# Reshaping an antibody against HypA

A loop tryptophan, the only one in the target sequence, stands out among the leucines and glutamates of this binding site. The target is the hydrogenase maturation factor HypA from Rhodothermus, and the binder is an antibody Fv.

Target sequence: MHELSIARELVRLIEAEARRAGARRVRSARVVLGARSHVSAEILQFYVTHLLDPEGPAAGLVLTCERQPMRFRCGPCRIDYEPSETDWRCPRCGRIGELLETGDEVFLESLEIECAPQPNT

Starting binder: VH: EVQLVESGGGLVQPGGSLRLSCAASGFKIFGYPIHWVRQAPGKGLEWVASIYPRFDAISYADSVKGRFTISADTSKNTAYLQMNSLRAEDTAVYYCARKGRKIGIQIGGREHPYYWGQGTLVTVSS VL: DIQMTQSPSSLSASVGDRVTITCRASQSIGFRLAWYQQKPGKAPKLLIYSHDVLESGVPSRFSGSRSGTDFTLTISSLQPEDFATYYCQQNLLILKLTFGQGTKVEIK

Here is the predicted structure of the unmutated complex.
Amino acid sequence: MHELSIARELVRLIEAEARRAGARRVRSARVVLGARSHVSAEILQFYVTHLLDPEGPAAGLVLTCERQPMRFRCGPCRIDYEPSETDWRCPRCGRIGELLETGDEVFLESLEIECAPQPNT
Amino acid sequence: EVQLVESGGGLVQPGGSLRLSCAASGFKIFGYPIHWVRQAPGKGLEWVASIYPRFDAISYADSVKGRFTISADTSKNTAYLQMNSLRAEDTAVYYCARKGRKIGIQIGGREHPYYWGQGTLVTVSS
Amino acid sequence: DIQMTQSPSSLSASVGDRVTITCRASQSIGFRLAWYQQKPGKAPKLLIYSHDVLESGVPSRFSGSRSGTDFTLTISSLQPEDFATYYCQQNLLILKLTFGQGTKVEIK
Repeated sequence: MHELSIARELVRLIEAEARRAGARRVRSARVVLGARSHVSAEILQFYVTHLLDPEGPAAGLVLTCERQPMRFRCGPCRIDYEPSETDWRCPRCGRIGELLETGDEVFLESLEIECAPQPNT
Repeated sequence: EVQLVESGGGLVQPGGSLRLSCAASGFKIFGYPIHWVRQAPGKGLEWVASIYPRFDAISYADSVKGRFTISADTSKNTAYLQMNSLRAEDTAVYYCARKGRKIGIQIGGREHPYYWGQGTLVTVSS
Repeated sequence: DIQMTQSPSSLSASVGDRVTITCRASQSIGFRLAWYQQKPGKAPKLLIYSHDVLESGVPSRFSGSRSGTDFTLTISSLQPEDFATYYCQQNLLILKLTFGQGTKVEIK
């Protein structure tokens, strides 16, 4: 399952980062989902919730997913555009622009963690 | 195991042409941006051209636009840099490069070029 | 085009020194900056990506930071093996990689 494989890797990274940071709790994780990755945020959240250690610092974290479409920039027309699946040409001039975002990436953007209180002020 | 192997460098006269190859193994070039980066003797890294075969997307540095053509043959899993109207300032070691593995989730953003070939020397000289 | 202005062009330092190299982008690139180390006769080696994330196997004495369009590579305690040239590189545009001109770090 595509989402299950991603969820396993995501959980591994979250738990590893929590250990590295000495986190008491992981409150949230923000994931960028490329629109062309075909990853369902709902299915991903389902698997992440079930794969996390229920006794660990990341139990119950909120997974936030940001959609990132394919994007091009047309320099001459001074626009950014989201092309269709079959036509990457600028809608204004018909030239293929510069690629900004492929829309097929999936990555962990950030974690919100709580650490032990600092020993001094 | 991802590998990139450049070939086709050599000695050429000004105004001449060469075709560089970047043979890829361990992955399909269809699914990845492939970059050419050059380094003149004793100088810094200069990006030359890129191709992303899946999206038919190509970009060139201004210094080579109109003279160089990047292409890919997915059946041979090889990218090419056709260099025409060569000048002395094109003398450099030419690398091809690919970004890191996309399969894993990485904290804090997209991957930057990670896999590099060993380079092939192009000398433009009378 | 996005230009990366790297400074200094070269520096000399002793083993154990703190070394700082800076790179300024000509426009906002967010966090899309990498640092590379290159030794003579070798291909560049990725050290840091996303401005401050260490690549696997890179020593913790290397770190990156950002203030707006200014990016910094720091070596907290210079070691003999850190003699190399360092480059910053942006990839805001996936198919347009712009490098700084490089900083040569020499052992005093």

H: and L: mark the binder's heavy and light chains, and target residues have no prefix. Numbering is sequential along each chain. Every mutant is made from the parent sequence, meaning the best design so far. All structures and outcomes here are computed, not measured.

## CDR-H2 and the other loops around the site

Mutant 1 changes F to Y at position H:55, I to L at H:107 and L to Y at L:93. Beforehand, H:F55 touches R36, M70, W88 and T102, H:I107 touches L108, and L:L93 touches L100. How does its binding compare with the start?

Result: It is predicted to bind better and becomes the parent sequence. H:Y55 rests against M70, W88 and L99, H:L107 moves to I6, E9, L10 and V106, and L:Y93 stays on L100. H:R54 also leaves the like-charged R36. Broader packing and less repulsion may both help.

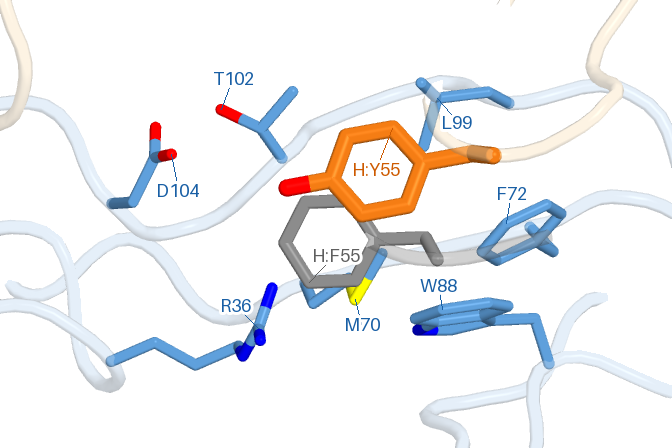
F to Y at H:55 near M70, W88 and L99, with the old side chain gray, the new one orange and target residues blue. Dashes in these pictures mark polar contacts in a single prediction; a bond that most other predictions lack is treated as absent in the text.

Mutant 2 changes A to D at H:57, which touches L99, and G to R at H:104, which has no stable contact. Would this tighten or loosen the grip?

Result: Loosen it, the prediction says, and no reliable pose emerges. Aspartate may be poorly suited beside nonpolar L99 and acidic E98, though the arginine could share the blame.

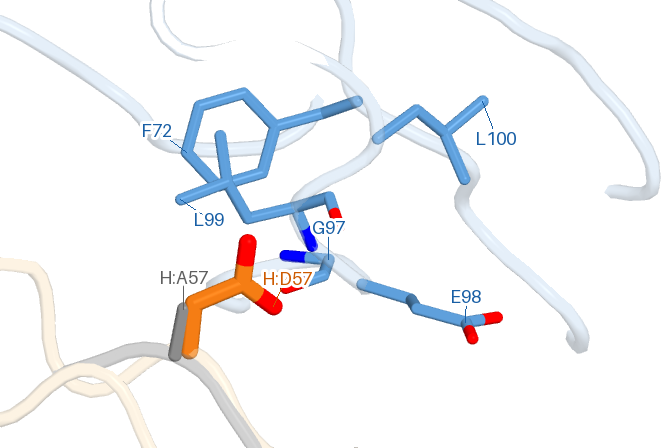
A to D at H:57, beside G97, E98 and L99.

Mutant 3 changes G to K at H:104 and G to R at L:30. Neither glycine makes a lasting contact. True or false: it binds less well than the parent sequence?

Result: False; predicted binding improves, and both mutations are kept. H:K104 lies against E9, and L:R30 forms a salt bridge with E109. Positive charges plausibly suit these acidic spots.

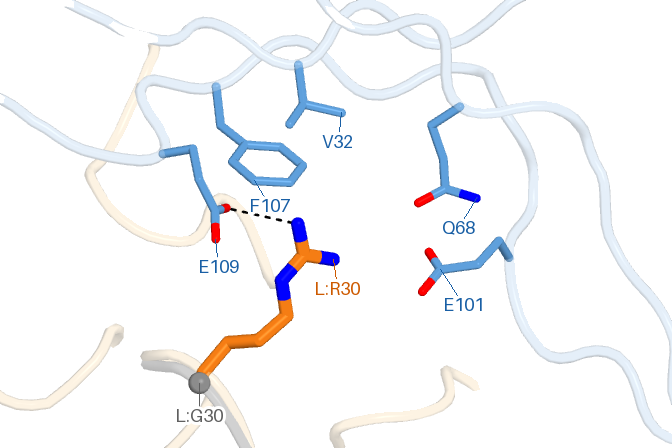
G to R at L:30, with Q68, E101 and E109.

Mutant 4 changes Y to F at H:52, I to L at H:105 and Y to L at L:93. The tyrosines touch L99 and L100 respectively, while H:I105 lies against I6, E9, L10, V106 and F107. How does it fare?

Result: It fares worse in the model and is dropped. H:F52 shifts to T102, H:L105 loses I6 and F107, and L:L93 still touches L100. The L:D52 salt bridge to R20 and the L:I94 backbone hydrogen bond to L100 disappear. Isoleucine's branching may fit better between helix and strand, but its effect is not isolated.

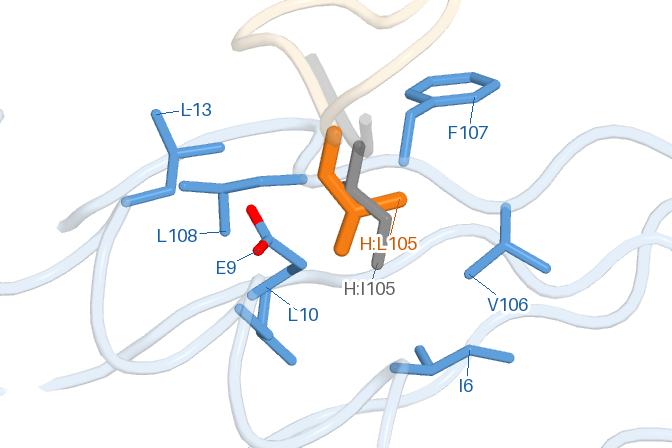
I to L at H:105, among I6, L10, V106 and F107.

Mutant 5 changes I to A at H:103, V to F at L:53 and I to V at L:94. Only L:I94 holds steady contacts, touching L99 and bonding to the L100 backbone. How does binding compare?

Result: It is computed to bind better, and all three mutations carry forward. The pose shifts: L:F53 reaches E17, L108, S110 and L111, L:V94 keeps the backbone bond and touches L100, E101 and T102, and L:R30 adds a salt bridge to E66. H:A103 stays uninvolved. These gains apparently outweigh lost CDR-H3 contacts with F107 and L108.

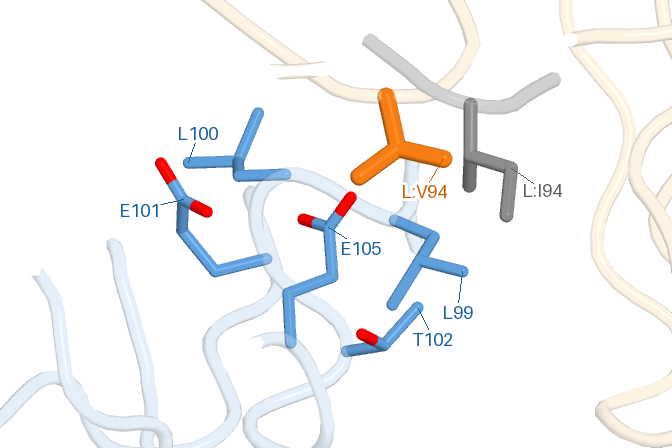
I to V at L:94, beside L99, L100 and E101.

## The patch around W88 and L99

Mutant 6 changes Y to K at H:55 and R to D at L:30. The tyrosine touches M70, W88, L99 and T102, and the arginine pairs with E66 and E109. Would the grip tighten or loosen?

Result: It is predicted to loosen greatly, with no dependable pose. Lysine probably replaces the ring's packing poorly, while aspartate would face two glutamates.

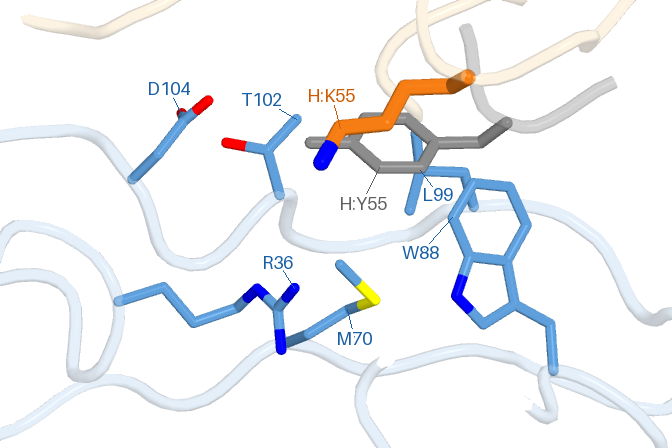
Y to K at H:55, near R36, M70 and W88.

Mutant 7 changes A to S at H:57, which touches L99, and R to Y at H:110, which pairs with E101 and E105 and touches F107. True or false: it no longer binds as well?

Result: False; it is expected to bind better and becomes the parent sequence. H:S57 hydrogen-bonds to the backbone of G97 and L99, while H:Y110 only grazes E105. Elsewhere, H:S59 reaches E98 and H:K102 pairs with D104. A small, neutral hydroxyl may suit this backbone better than aspartate, helping offset the lost salt bridges.

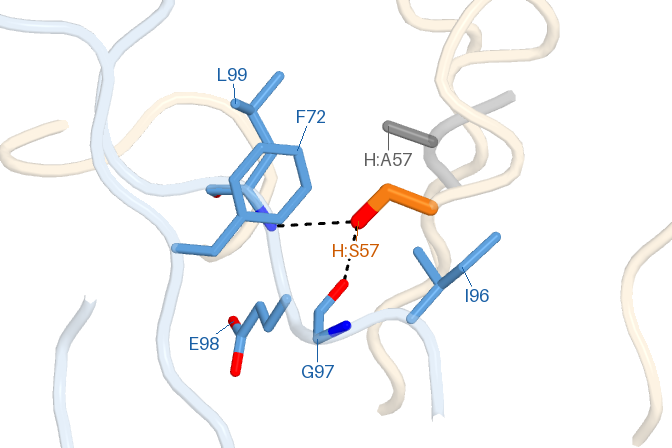
A to S at H:57, alongside G97, E98 and L99.

Mutant 8 changes Y to R at H:55, G to L at H:108 and Y to V at H:110. H:Y55 hydrogen-bonds to R36 and touches M70, W88 and L99; H:G108 bonds to the L108 backbone; H:Y110 grazes E105. How does it fare?

Result: Far worse in the prediction, which cannot place it reliably. Arginine may repel R36, and leucine may crowd the backbone pairing.

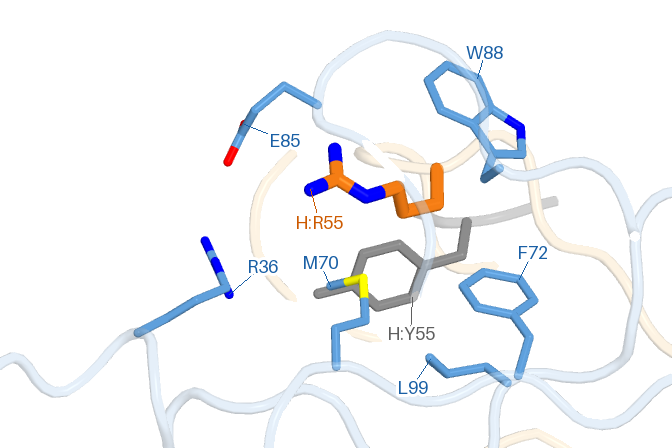
Y to R at H:55, with R36, M70 and W88.

## The strand edge and charged rim

Mutant 9 changes Q to T at H:106, L to K at L:92 and K to R at L:96. The old residues respectively bond to the L108 backbone, brush E101 and pair with E98. How does binding compare?

Result: Predicted binding is comparable, so the parent sequence stays. H:T106 bonds to the backbones of V106 and L108, L:K92 brushes L100 and E101, and L:R96 retains the salt bridge. New like-charge approaches, H:E111 to D104 and L:R30 to the target's R30, may cancel any gain.

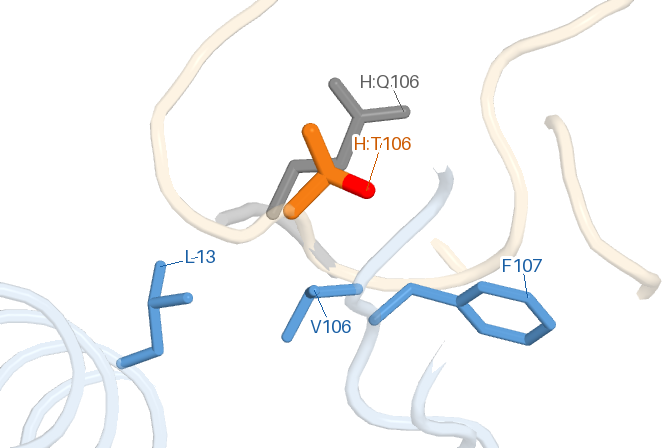
Q to T at H:106, near L13, V106 and F107.

Mutant 10 changes R to K at H:54, which skims W88, and D to G at H:56, which rests on I96. Would this tighten or loosen the grip?

Result: Likely neither, by the prediction, and it is not kept. H:K54 sits near the like-charged R36, and H:G56 scarcely reaches I96. Both positions seem peripheral.

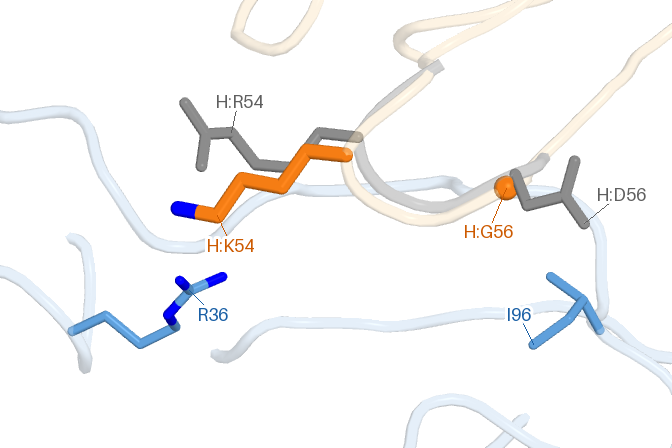
R to K at H:54 and D to G at H:56, with R36 and I96.

Mutant 11 changes K to I at H:104, which hydrogen-bonds to S5 and touches I6, and Y to N at L:93, which touches L100. True or false: it binds less well?

Result: False; modelled binding is about equal, and the parent sequence stands. H:I104 lies against S5, I6 and E9, while L:N93 keeps L100 and hydrogen-bonds to E98. H:Y52 gains a bond to D104 as H:Y55 loses its bond to R36, so the exchanges may balance.

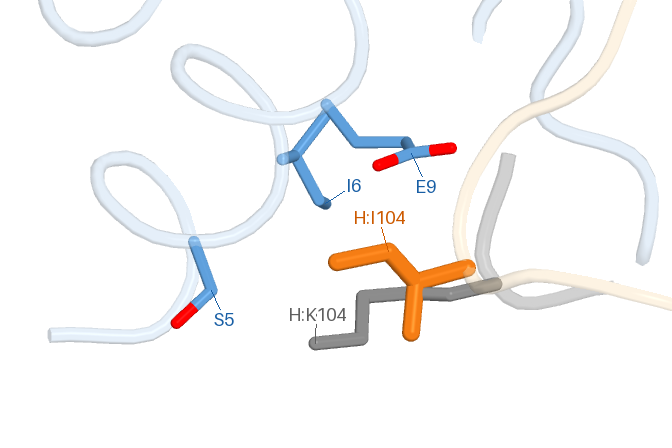
K to I at H:104, beside S5, I6 and E9.

Mutant 12 changes I to A at H:58, which brushes E98, and E to H at H:111, which sits near the like-charged E105. How does it fare?

Result: About equally in the model, and it is set aside. H:A58 has no stable contact, and H:H111 grazes E105. The repulsion removed was perhaps weak.

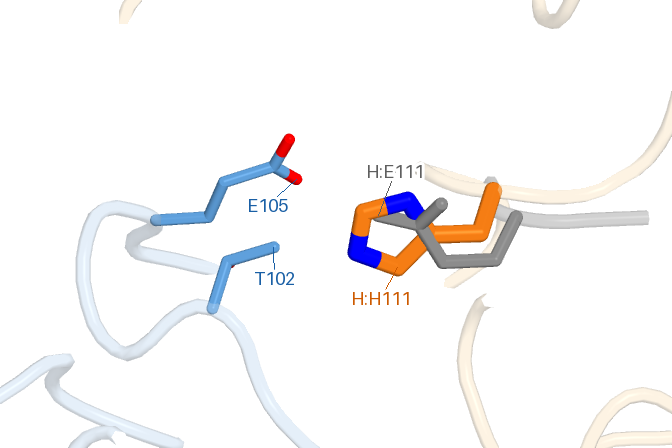
E to H at H:111, near T102 and E105.

## The CDR-H2 rings and the basic loop residues

Mutant 13 changes Y to W at H:52, Y to G at H:55 and K to F at H:102. H:Y52 touches L99; H:Y55 contacts R36, M70, W88 and L99; H:K102 pairs with D104 and touches E105. How does binding compare?

Result: It is predicted to bind far worse, without a trustworthy pose. The missing ring, the lost positive charge and the bulkier tryptophan could each contribute.

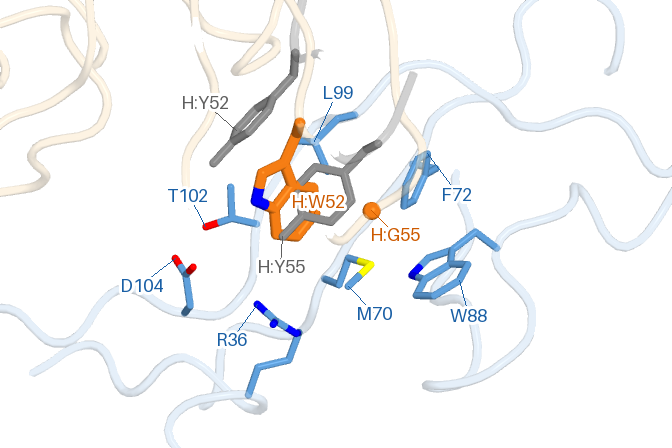
Y to G at H:55 and Y to W at H:52, with M70, W88 and L99.

Mutant 14 changes Y to Q at H:55, R to H at L:30 and R to K at L:32. H:Y55 has those same partners, L:R30 pairs with E66 and E109, and L:R32 bonds to Q68 and pairs with E101. Would the grip tighten or loosen?

Result: The predicted grip loosens sharply. H:Q55 still touches M70, W88 and L99 but bonds to the T102 backbone instead of R36. L:H30 has no lasting contact, L:K32 keeps only E101, and H:S57 loses its backbone bonds. The lost salt bridges may matter as much as the ring.

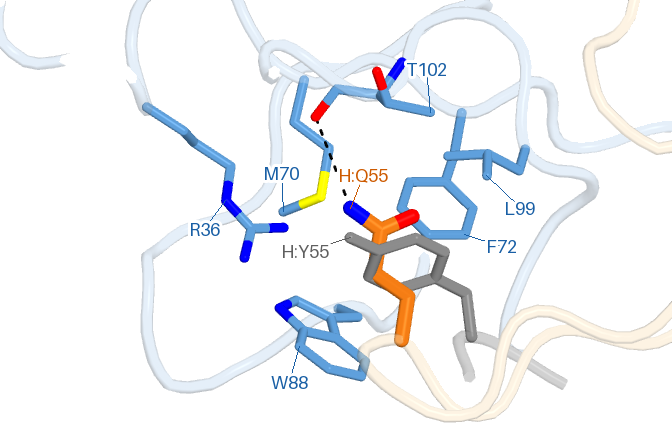
Y to Q at H:55, among R36, M70, W88 and T102.

## The whole interface

Which design comes out best? Mutant 7, which is predicted to bind far better than the start and has a confidently modelled interface.

Final binder: VH: EVQLVESGGGLVQPGGSLRLSCAASGFKIFGYPIHWVRQAPGKGLEWVASIYPRYDSISYADSVKGRFTISADTSKNTAYLQMNSLRAEDTAVYYCARKGRKAKIQLGGYEHPYYWGQGTLVTVSS VL: DIQMTQSPSSLSASVGDRVTITCRASQSIRFRLAWYQQKPGKAPKLLIYSHDFLESGVPSRFSGSRSGTDFTLTISSLQPEDFATYYCQQNLYVLKLTFGQGTKVEIK

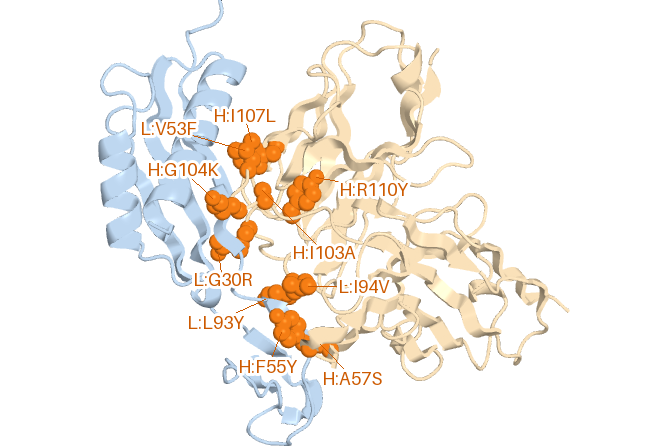
The final complex, with the target pale blue, the binder pale orange and side chains that differ from the start as orange spheres.

What does HypA want from a binder? Mutations always come in groups here, so individual preferences are inferences. The predictions favor an aromatic ring at H:55 against M70, W88 and L99, and a small hydrogen-bonding serine at H:57. They favor nonpolar packing from H:I105 and H:L107 between helix and strand, from L:V94 along L99 to E101, and from L:F53 near E109. H:106 and H:108 pair with L108 through their backbones.

Positive side chains suit the acidic rim, especially arginine at L:30 facing E66 and E109, supported by L:32, L:96, H:99 and H:102. Positions H:54, H:56, H:58, H:111 and L:92 tolerate the substitutions tried.

The predictions disfavor mutants that remove the H:55 ring or the L:30 arginine. More tentatively, they argue against aspartate at H:57, leucine at H:105, bulk at H:108 and replacing H:Y52.